# Substitutions in a minibinder against a Flavobacterium DUF6265 protein

The target was a DUF6265 domain-containing protein from Flavobacterium.

Target sequence: MKRLTLLLIISIFFSCKKTEDTTVQKVETNKTEFDWLVGNWIRKNDQDGKQTFERWEKKSNTEFIGIGYTLLEKDTVWKENVRLSKTDTLWEFAVTGKEDTQPTVFKLSKVDERSFVFENNLNEFPKRIEYTNKGNAFSAVVSGDGMTIPFEFEKEN

Starting binder sequence: SSDEQLRLMIKRLRKILEEAKKAKEAGDEAKFAKERKRFAKAAHQALAFMSSSETDKELIREVAELLEEAQELFPGEPIFRTIYYLIGTLAKQ

Predicted structure:
Amino acid sequence: MKRLTLLLIISIFFSCKKTEDTTVQKVETNKTEFDWLVGNWIRKNDQDGKQTFERWEKKSNTEFIGIGYTLLEKDTVWKENVRLSKTDTLWEFAVTGKEDTQPTVFKLSKVDERSFVFENNLNEFPKRIEYTNKGNAFSAVVSGDGMTIPFEFEKEN
Amino acid sequence: SSDEQLRLMIKRLRKILEEAKKAKEAGDEAKFAKERKRFAKAAHQALAFMSSSETDKELIREVAELLEEAQELFPGEPIFRTIYYLIGTLAKQ
Repeated sequence: MKRLTLLLIISIFFSCKKTEDTTVQKVETNKTEFDWLVGNWIRKNDQDGKQTFERWEKKSNTEFIGIGYTLLEKDTVWKENVRLSKTDTLWEFAVTGKEDTQPTVFKLSKVDERSFVFENNLNEFPKRIEYTNKGNAFSAVVSGDGMTIPFEFEKEN
Repeated sequence: SSDEQLRLMIKRLRKILEEAKKAKEAGDEAKFAKERKRFAKAAHQALAFMSSSETDKELIREVAELLEEAQELFPGEPIFRTIYYLIGTLAKQ
């Protein structure tokens, strides 16, 4: 009886499903659809003597920093910096190569628990970037204008 | 097919070189520098594609020839020699 009244709670359905309050706590939280990307990754199918890496770090719930680079016999022969960040309501994937004075910015077009897609239809190539989480591996596919380049990465131990 | 895709990449590389040559002839240094950067990116993308896909060796050799032209057109740019070397190792497999 007593409790029931309180149950009234009504709030009940509130409290029980505090899920929504805890939306807030999505905080925990501090989880994003990109959290799986954090870590050090090595490309599986490089040529002999060549190794390509992607390293990702989470700066906040709205910012991740990536770096992609290729070594040939200990020398860095290619490097790109990536900033994956949310400034208002939309995530952006901003790629800057060594000689770029400005980033090339791709906007989020699709995301779910396992994959995400960023697009820029004004860019010459690629126009589309897709990452797919495979657990201790991921694939990245860049495409546009009938061209597709796949990359396969595994988690570096 | 992978060969059809590589032919598209080759076509893009040729177009960039043509635009760079036109810019050089016109004395347009800003455009020339822009085309150099475009070529480097496109060449790196073609290398990545050829590394991940089985393609006709003759097409790989066409890309290598474009890198030879780029080394002459853009002297003092070691990236083109590096890409040319890497493409060469693919063509021998």

All structures and outcomes described here were predicted by computation, and none was measured in an experiment.

## L8Q

The substitution L8Q, in helix 1 of the binder, was predicted to weaken binding greatly. Leu8 had rested against the target's Gly146 and Met147, whereas glutamine found no lasting partner. The binder also shifted, and its Lys37 and Lys41 lost their contacts with the target's Glu99 and Asp100, respectively. A polar amide was probably a poor match for this nonpolar patch.

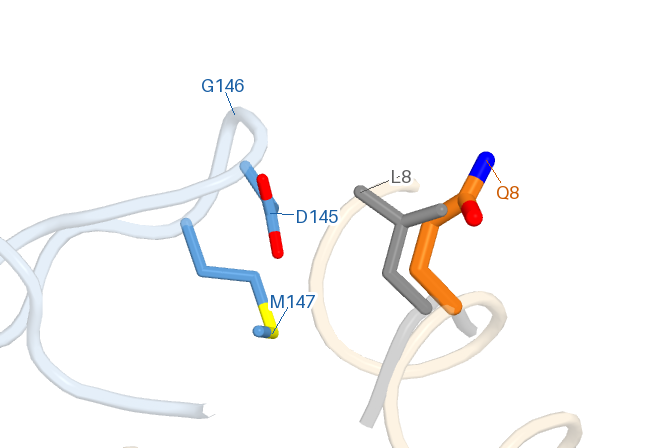
L8Q beside target Asp145, Gly146 and Met147, with the old side chain in gray, the new one in orange and target residues in blue. Only one of the repeated predictions is pictured each time, with dashes for its possible hydrogen bonds; the discussion ignores those that don't recur across predictions.

## L8P

With proline at the same position, the mutant ranked far lower than the parent sequence. Pro8 still touched the target's Met147 but no longer reached Gly146. Proline also lacks the backbone amide hydrogen used in helical hydrogen bonding, so strain in helix 1 may have compounded the reduced packing.

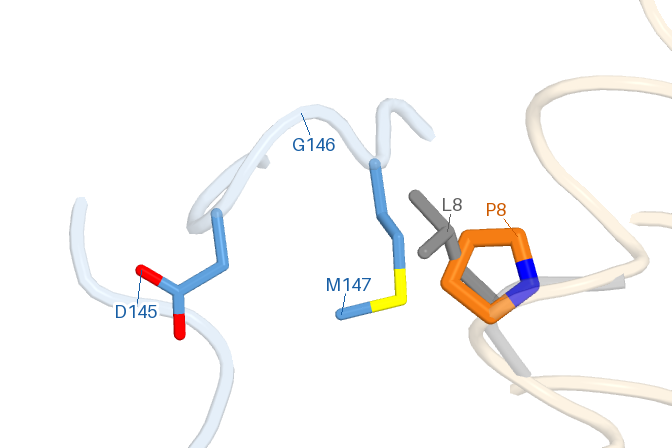
L8P with target Asp145, Gly146 and Met147.

## Q5L

Replacing Gln5 of helix 1 with leucine made the modelled interaction much weaker. The glutamine had formed a hydrogen bond to the backbone of the target's Thr148, a strand residue, and a leucine side chain cannot make such a bond. That loss was a plausible cause, although the mutant could not be placed reliably on the target.

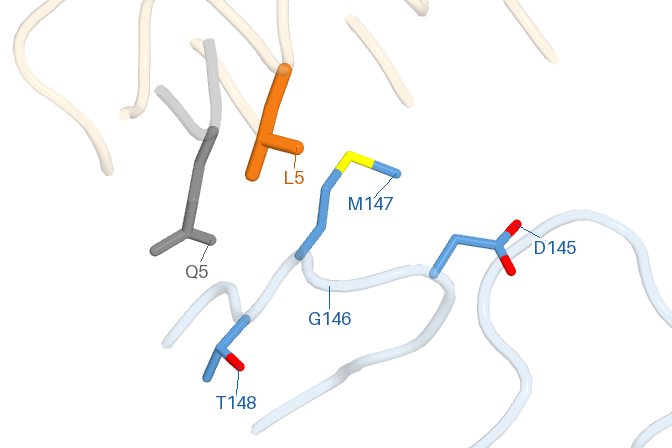
Q5L alongside target Asp145, Gly146, Met147 and Thr148.

## F49Y

The F49Y mutant, altered in helix 2, was expected to be a much weaker binder. Tyrosine preserved the contact of Phe49 with the target's Ile149 and added one with Pro150, but the binder's Met9 came away from target Met147. The hydroxyl may have been hard to accommodate among nonpolar neighbours, though these modest changes did not fully explain so large a decline.

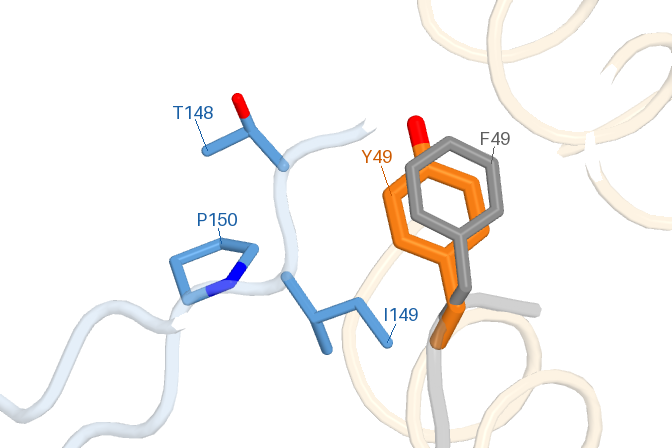
F49Y next to target Thr148, Ile149 and Pro150.

## K37R

Exchanging Lys37 of helix 2 for arginine was predicted to destabilize the complex severely. Both side chains lay against the target's Glu99 and hydrogen-bonded to its backbone, so the local contacts offered no explanation. Elsewhere, binder Ala48 gained a contact with target Ile149 while binder Met9 lost one, and the binder's Leu86 and Thr89 gave up their hydrogen bonds to target Gln47. The bulkier guanidinium group may have disturbed the fit at a distance.

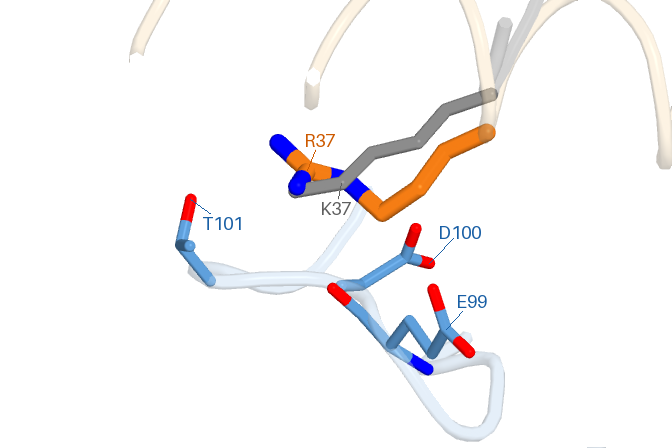
K37R with target Glu99, Asp100 and Thr101.

## M9Y

Tyrosine in place of Met9, in helix 1, ranked far below the parent sequence. Methionine had nestled against the target's Met147 and Ile149, a hydrophobic pair suited to its flexible, nonpolar chain. No dependable arrangement emerged for the mutant, so a penalty for burying the tyrosine hydroxyl remained a conjecture.

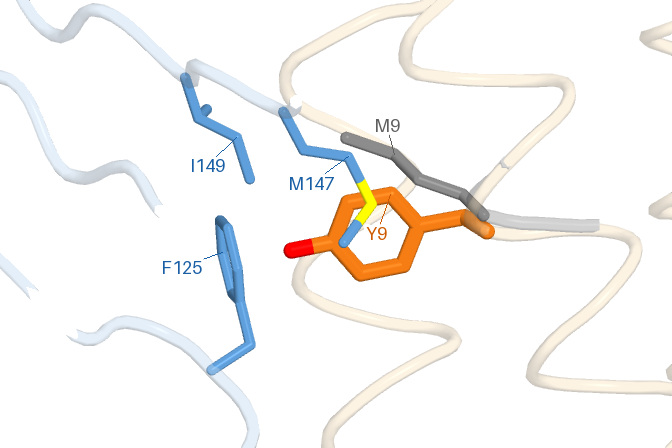
M9Y laid onto the pose of the parent sequence, with target Phe125, Met147 and Ile149.

## F49M

The modelled interaction became far weaker when Phe49 of helix 2 was changed to methionine. The ring had lain on the target's Ile149, but the mutant's position was too uncertain for new contacts to be assigned. Together with F49Y, this suggested that the site favored a side chain that was both aromatic and wholly nonpolar.

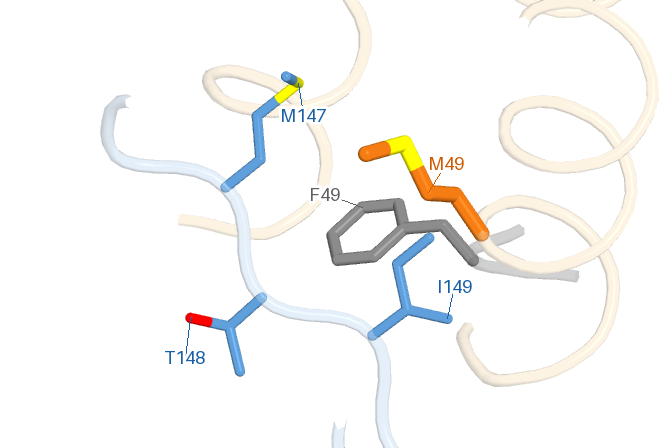
F49M beside target Met147, Thr148 and Ile149.

## A40D

A40D, in helix 2, was predicted to weaken binding. Alanine and aspartate alike only grazed the target's Trp78, but the binder moved. Its Ser52 gained hydrogen bonds to target Asp48, and its Ala48 traded target Phe151 for Ile149. Binder Met9 lost its contact with Ile149, and binder Leu86 its backbone hydrogen bond to target Gln47. The cost may have come from this rearrangement or from the low helix propensity of aspartate.

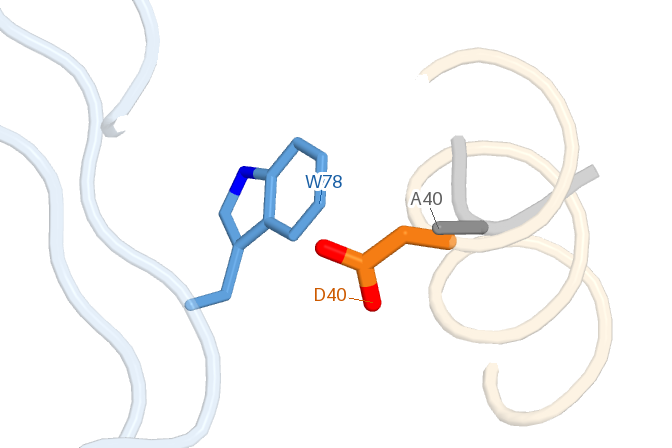
A40D and target Trp78.

## L8V

Shortening Leu8 of helix 1 to valine gave a mutant that ranked much lower. Valine reached the target's Met147 but not Gly146, and the binder's Met9, Ala48, Ser52 and Leu86 changed contacts as they had in A40D. Glutamine, proline and valine had all forfeited the Gly146 contact, which suggested that both the reach and the nonpolar character of leucine mattered.

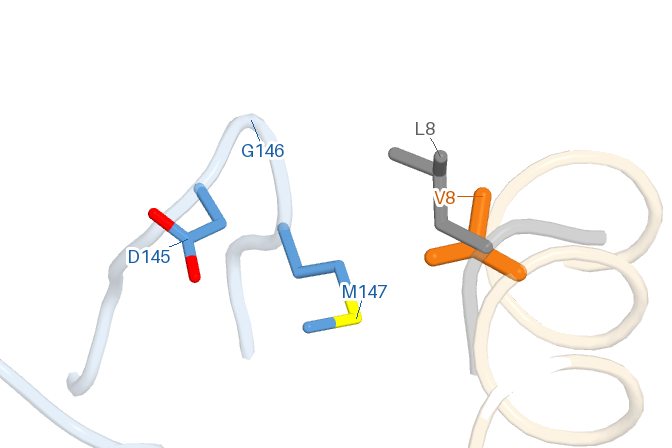
L8V with target Asp145, Gly146 and Met147.

## R12L

Leucine at position 12 of helix 1 was predicted to destabilize the complex greatly. Arg12 had stretched along the target's Glu124 and Phe125, where a long, positively charged side chain could complement both an acid and an aromatic ring. Leucine offered neither the length nor the charge, a likely liability, although no trustworthy binding geometry was obtained for it.

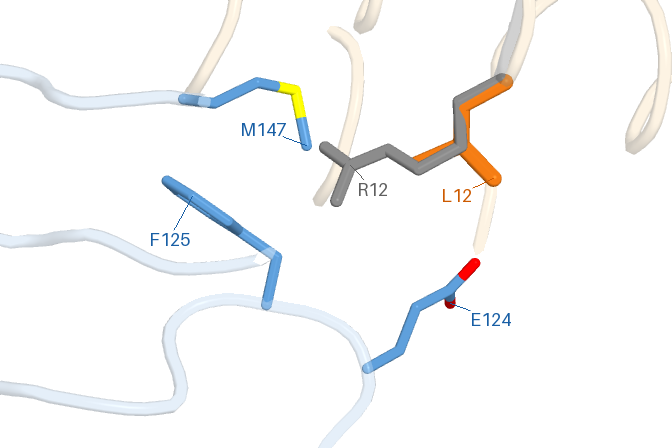
R12L laid onto the pose of the parent sequence, with target Glu124, Phe125 and Met147.

## K41L

The K41L mutant, changed in helix 2, was expected to be a far weaker binder. Lys41 had leaned on the target's Trp78 and formed a salt bridge with its Asp100. Where the mutant sat remained unresolved, but leucine could not have kept the salt bridge, which pointed to a need for positive charge here.

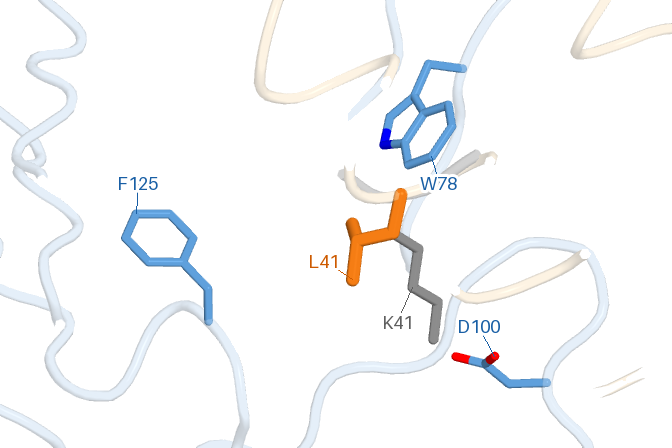
K41L among target Trp78, Asp100 and Phe125.

## K41R

Arginine at the same position was predicted to strengthen binding. Arg41 kept the salt bridge to the target's Asp100, although it lacked the packing of lysine against Trp78 in this mutant. Its longer reach and broad guanidinium group may have paired more favorably with the carboxylate, in keeping with the role of charge inferred from K41L. K41R was carried forward as the new parent sequence.

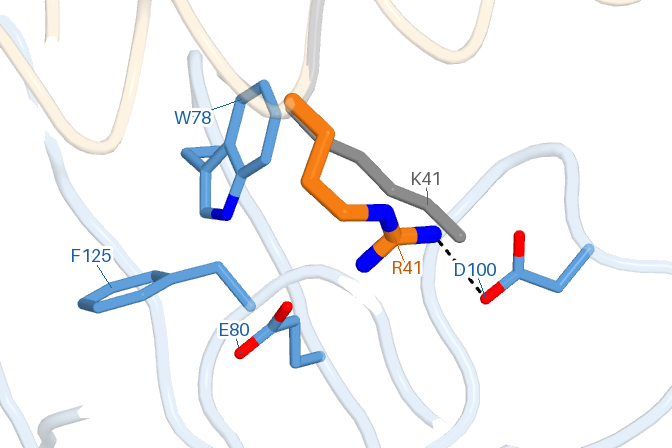
K41R among target Trp78, Glu80, Asp100 and Phe125.

## I79F

Adding I79F, in helix 4, produced a mutant that ranked higher than K41R alone. Ile79 had touched the target's Trp78, yet phenylalanine made no persistent contact with the target, so the benefit was probably indirect. The binder's Leu47 and Met50 gained backbone hydrogen bonds to target Lys50 and Gln47, respectively, and its Arg12 settled against target Glu124. In exchange, binder Ser51, Ser52 and Thr82 lost their respective contacts with target Gln47, Pro150 and Val77. The parent sequence became K41R/I79F.

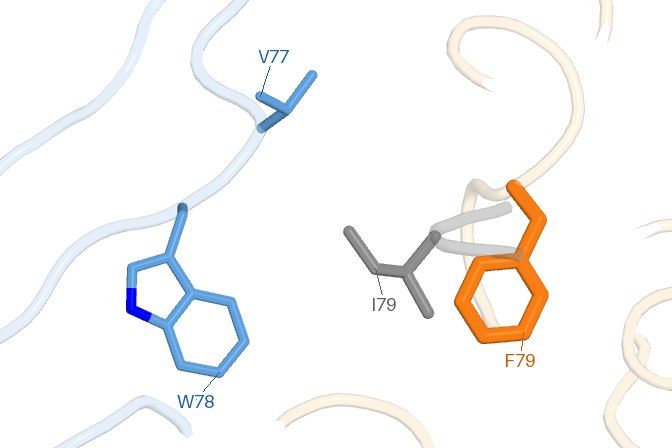
I79F with target Val77 and Trp78.

## M9F

When Met9 of helix 1 was replaced by phenylalanine, the modelled interaction grew stronger. Phe9 retained the contacts with the target's Met147 and Ile149 and also reached Phe125, apparently filling this hydrophobic patch more completely. Binder Leu8 and Ala48 gained packing against target Gly146 and Ile149, respectively, and binder Ser51 gained a hydrogen bond to target Asp46. Binder Arg12 ceased to rest on target Glu124, and binder His44 lost a hydrogen bond to target Trp78.

The contrast with M9Y suggested that the patch accepted a ring but not a hydroxyl, although the two substitutions were made in different parent sequences. M9F was retained, giving M9F/K41R/I79F.

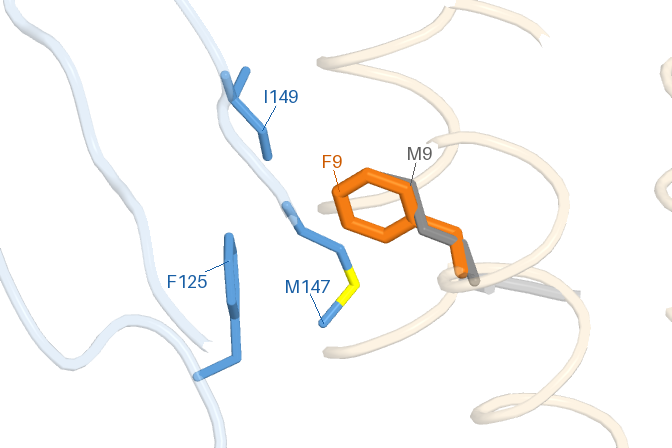
M9F beside target Phe125, Met147 and Ile149.

## T89K

T89K, in helix 4, was predicted to weaken binding sharply relative to M9F/K41R/I79F. Thr89 had no stable target contact in that parent sequence, whereas lysine formed a salt bridge with the target's Glu73. The binder shifted, however, and its Leu8, Phe9 and Arg12 lost their respective packing against target Gly146, Ile149 and Phe125. New contacts from binder Arg12, Ser51 and Ser52 to target Glu124, Gln47 and Asp48 apparently did not make up for the loosening of helix 1, and the substitution was not kept.

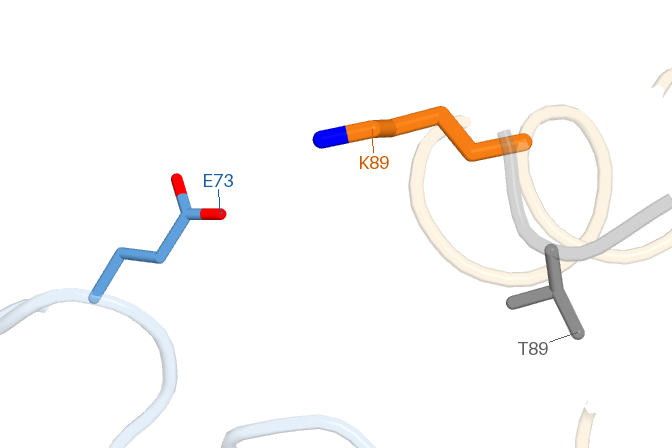
T89K and target Glu73, with the previous binder laid onto the new pose.

## M9F/K41R/I79F and the preferences of the target

The best design overall was M9F/K41R/I79F, which ranked far higher than the starting sequence and had a confidently predicted interface.

Final binder sequence: SSDEQLRLFIKRLRKILEEAKKAKEAGDEAKFAKERKRFARAAHQALAFMSSSETDKELIREVAELLEEAQELFPGEPFFRTIYYLIGTLAKQ

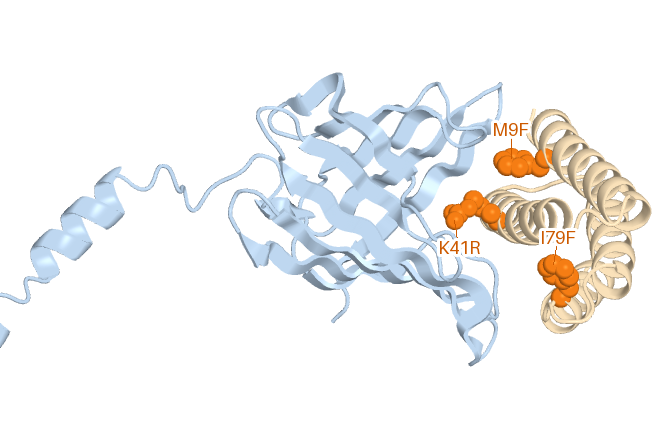
The whole final complex, with the target in pale blue, the binder in pale orange and the M9F/K41R/I79F side chains as orange spheres.

The predictions favored close nonpolar packing over the target's Phe125, Gly146, Met147 and Ile149, supplied by leucine at binder position 8 and phenylalanine at positions 9 and 49. Around this patch they favored binder Gln5, hydrogen-bonded to the backbone of target Thr148, and binder Arg12, which in the final complex paired with target Glu124 and lay against Phe125 and Met147.

In helix 2 of the binder, lysine was preferred at position 37 and arginine at position 41. In the final design, Arg41 rested on the target's Trp78 and formed salt bridges with its Glu80 and Asp100. Phenylalanine was also favored at binder position 79, without a steady contact of its own.

The predictions disfavored polar, shorter or helix-breaking residues at binder position 8, tyrosine at 9 or 49, methionine at 49, aspartate at 40, and leucine in place of the polar or charged residues at 5, 12 and 41. They also disfavored lysine at 89, whose added salt bridge came with a loss of packing on the target's hydrophobic patch.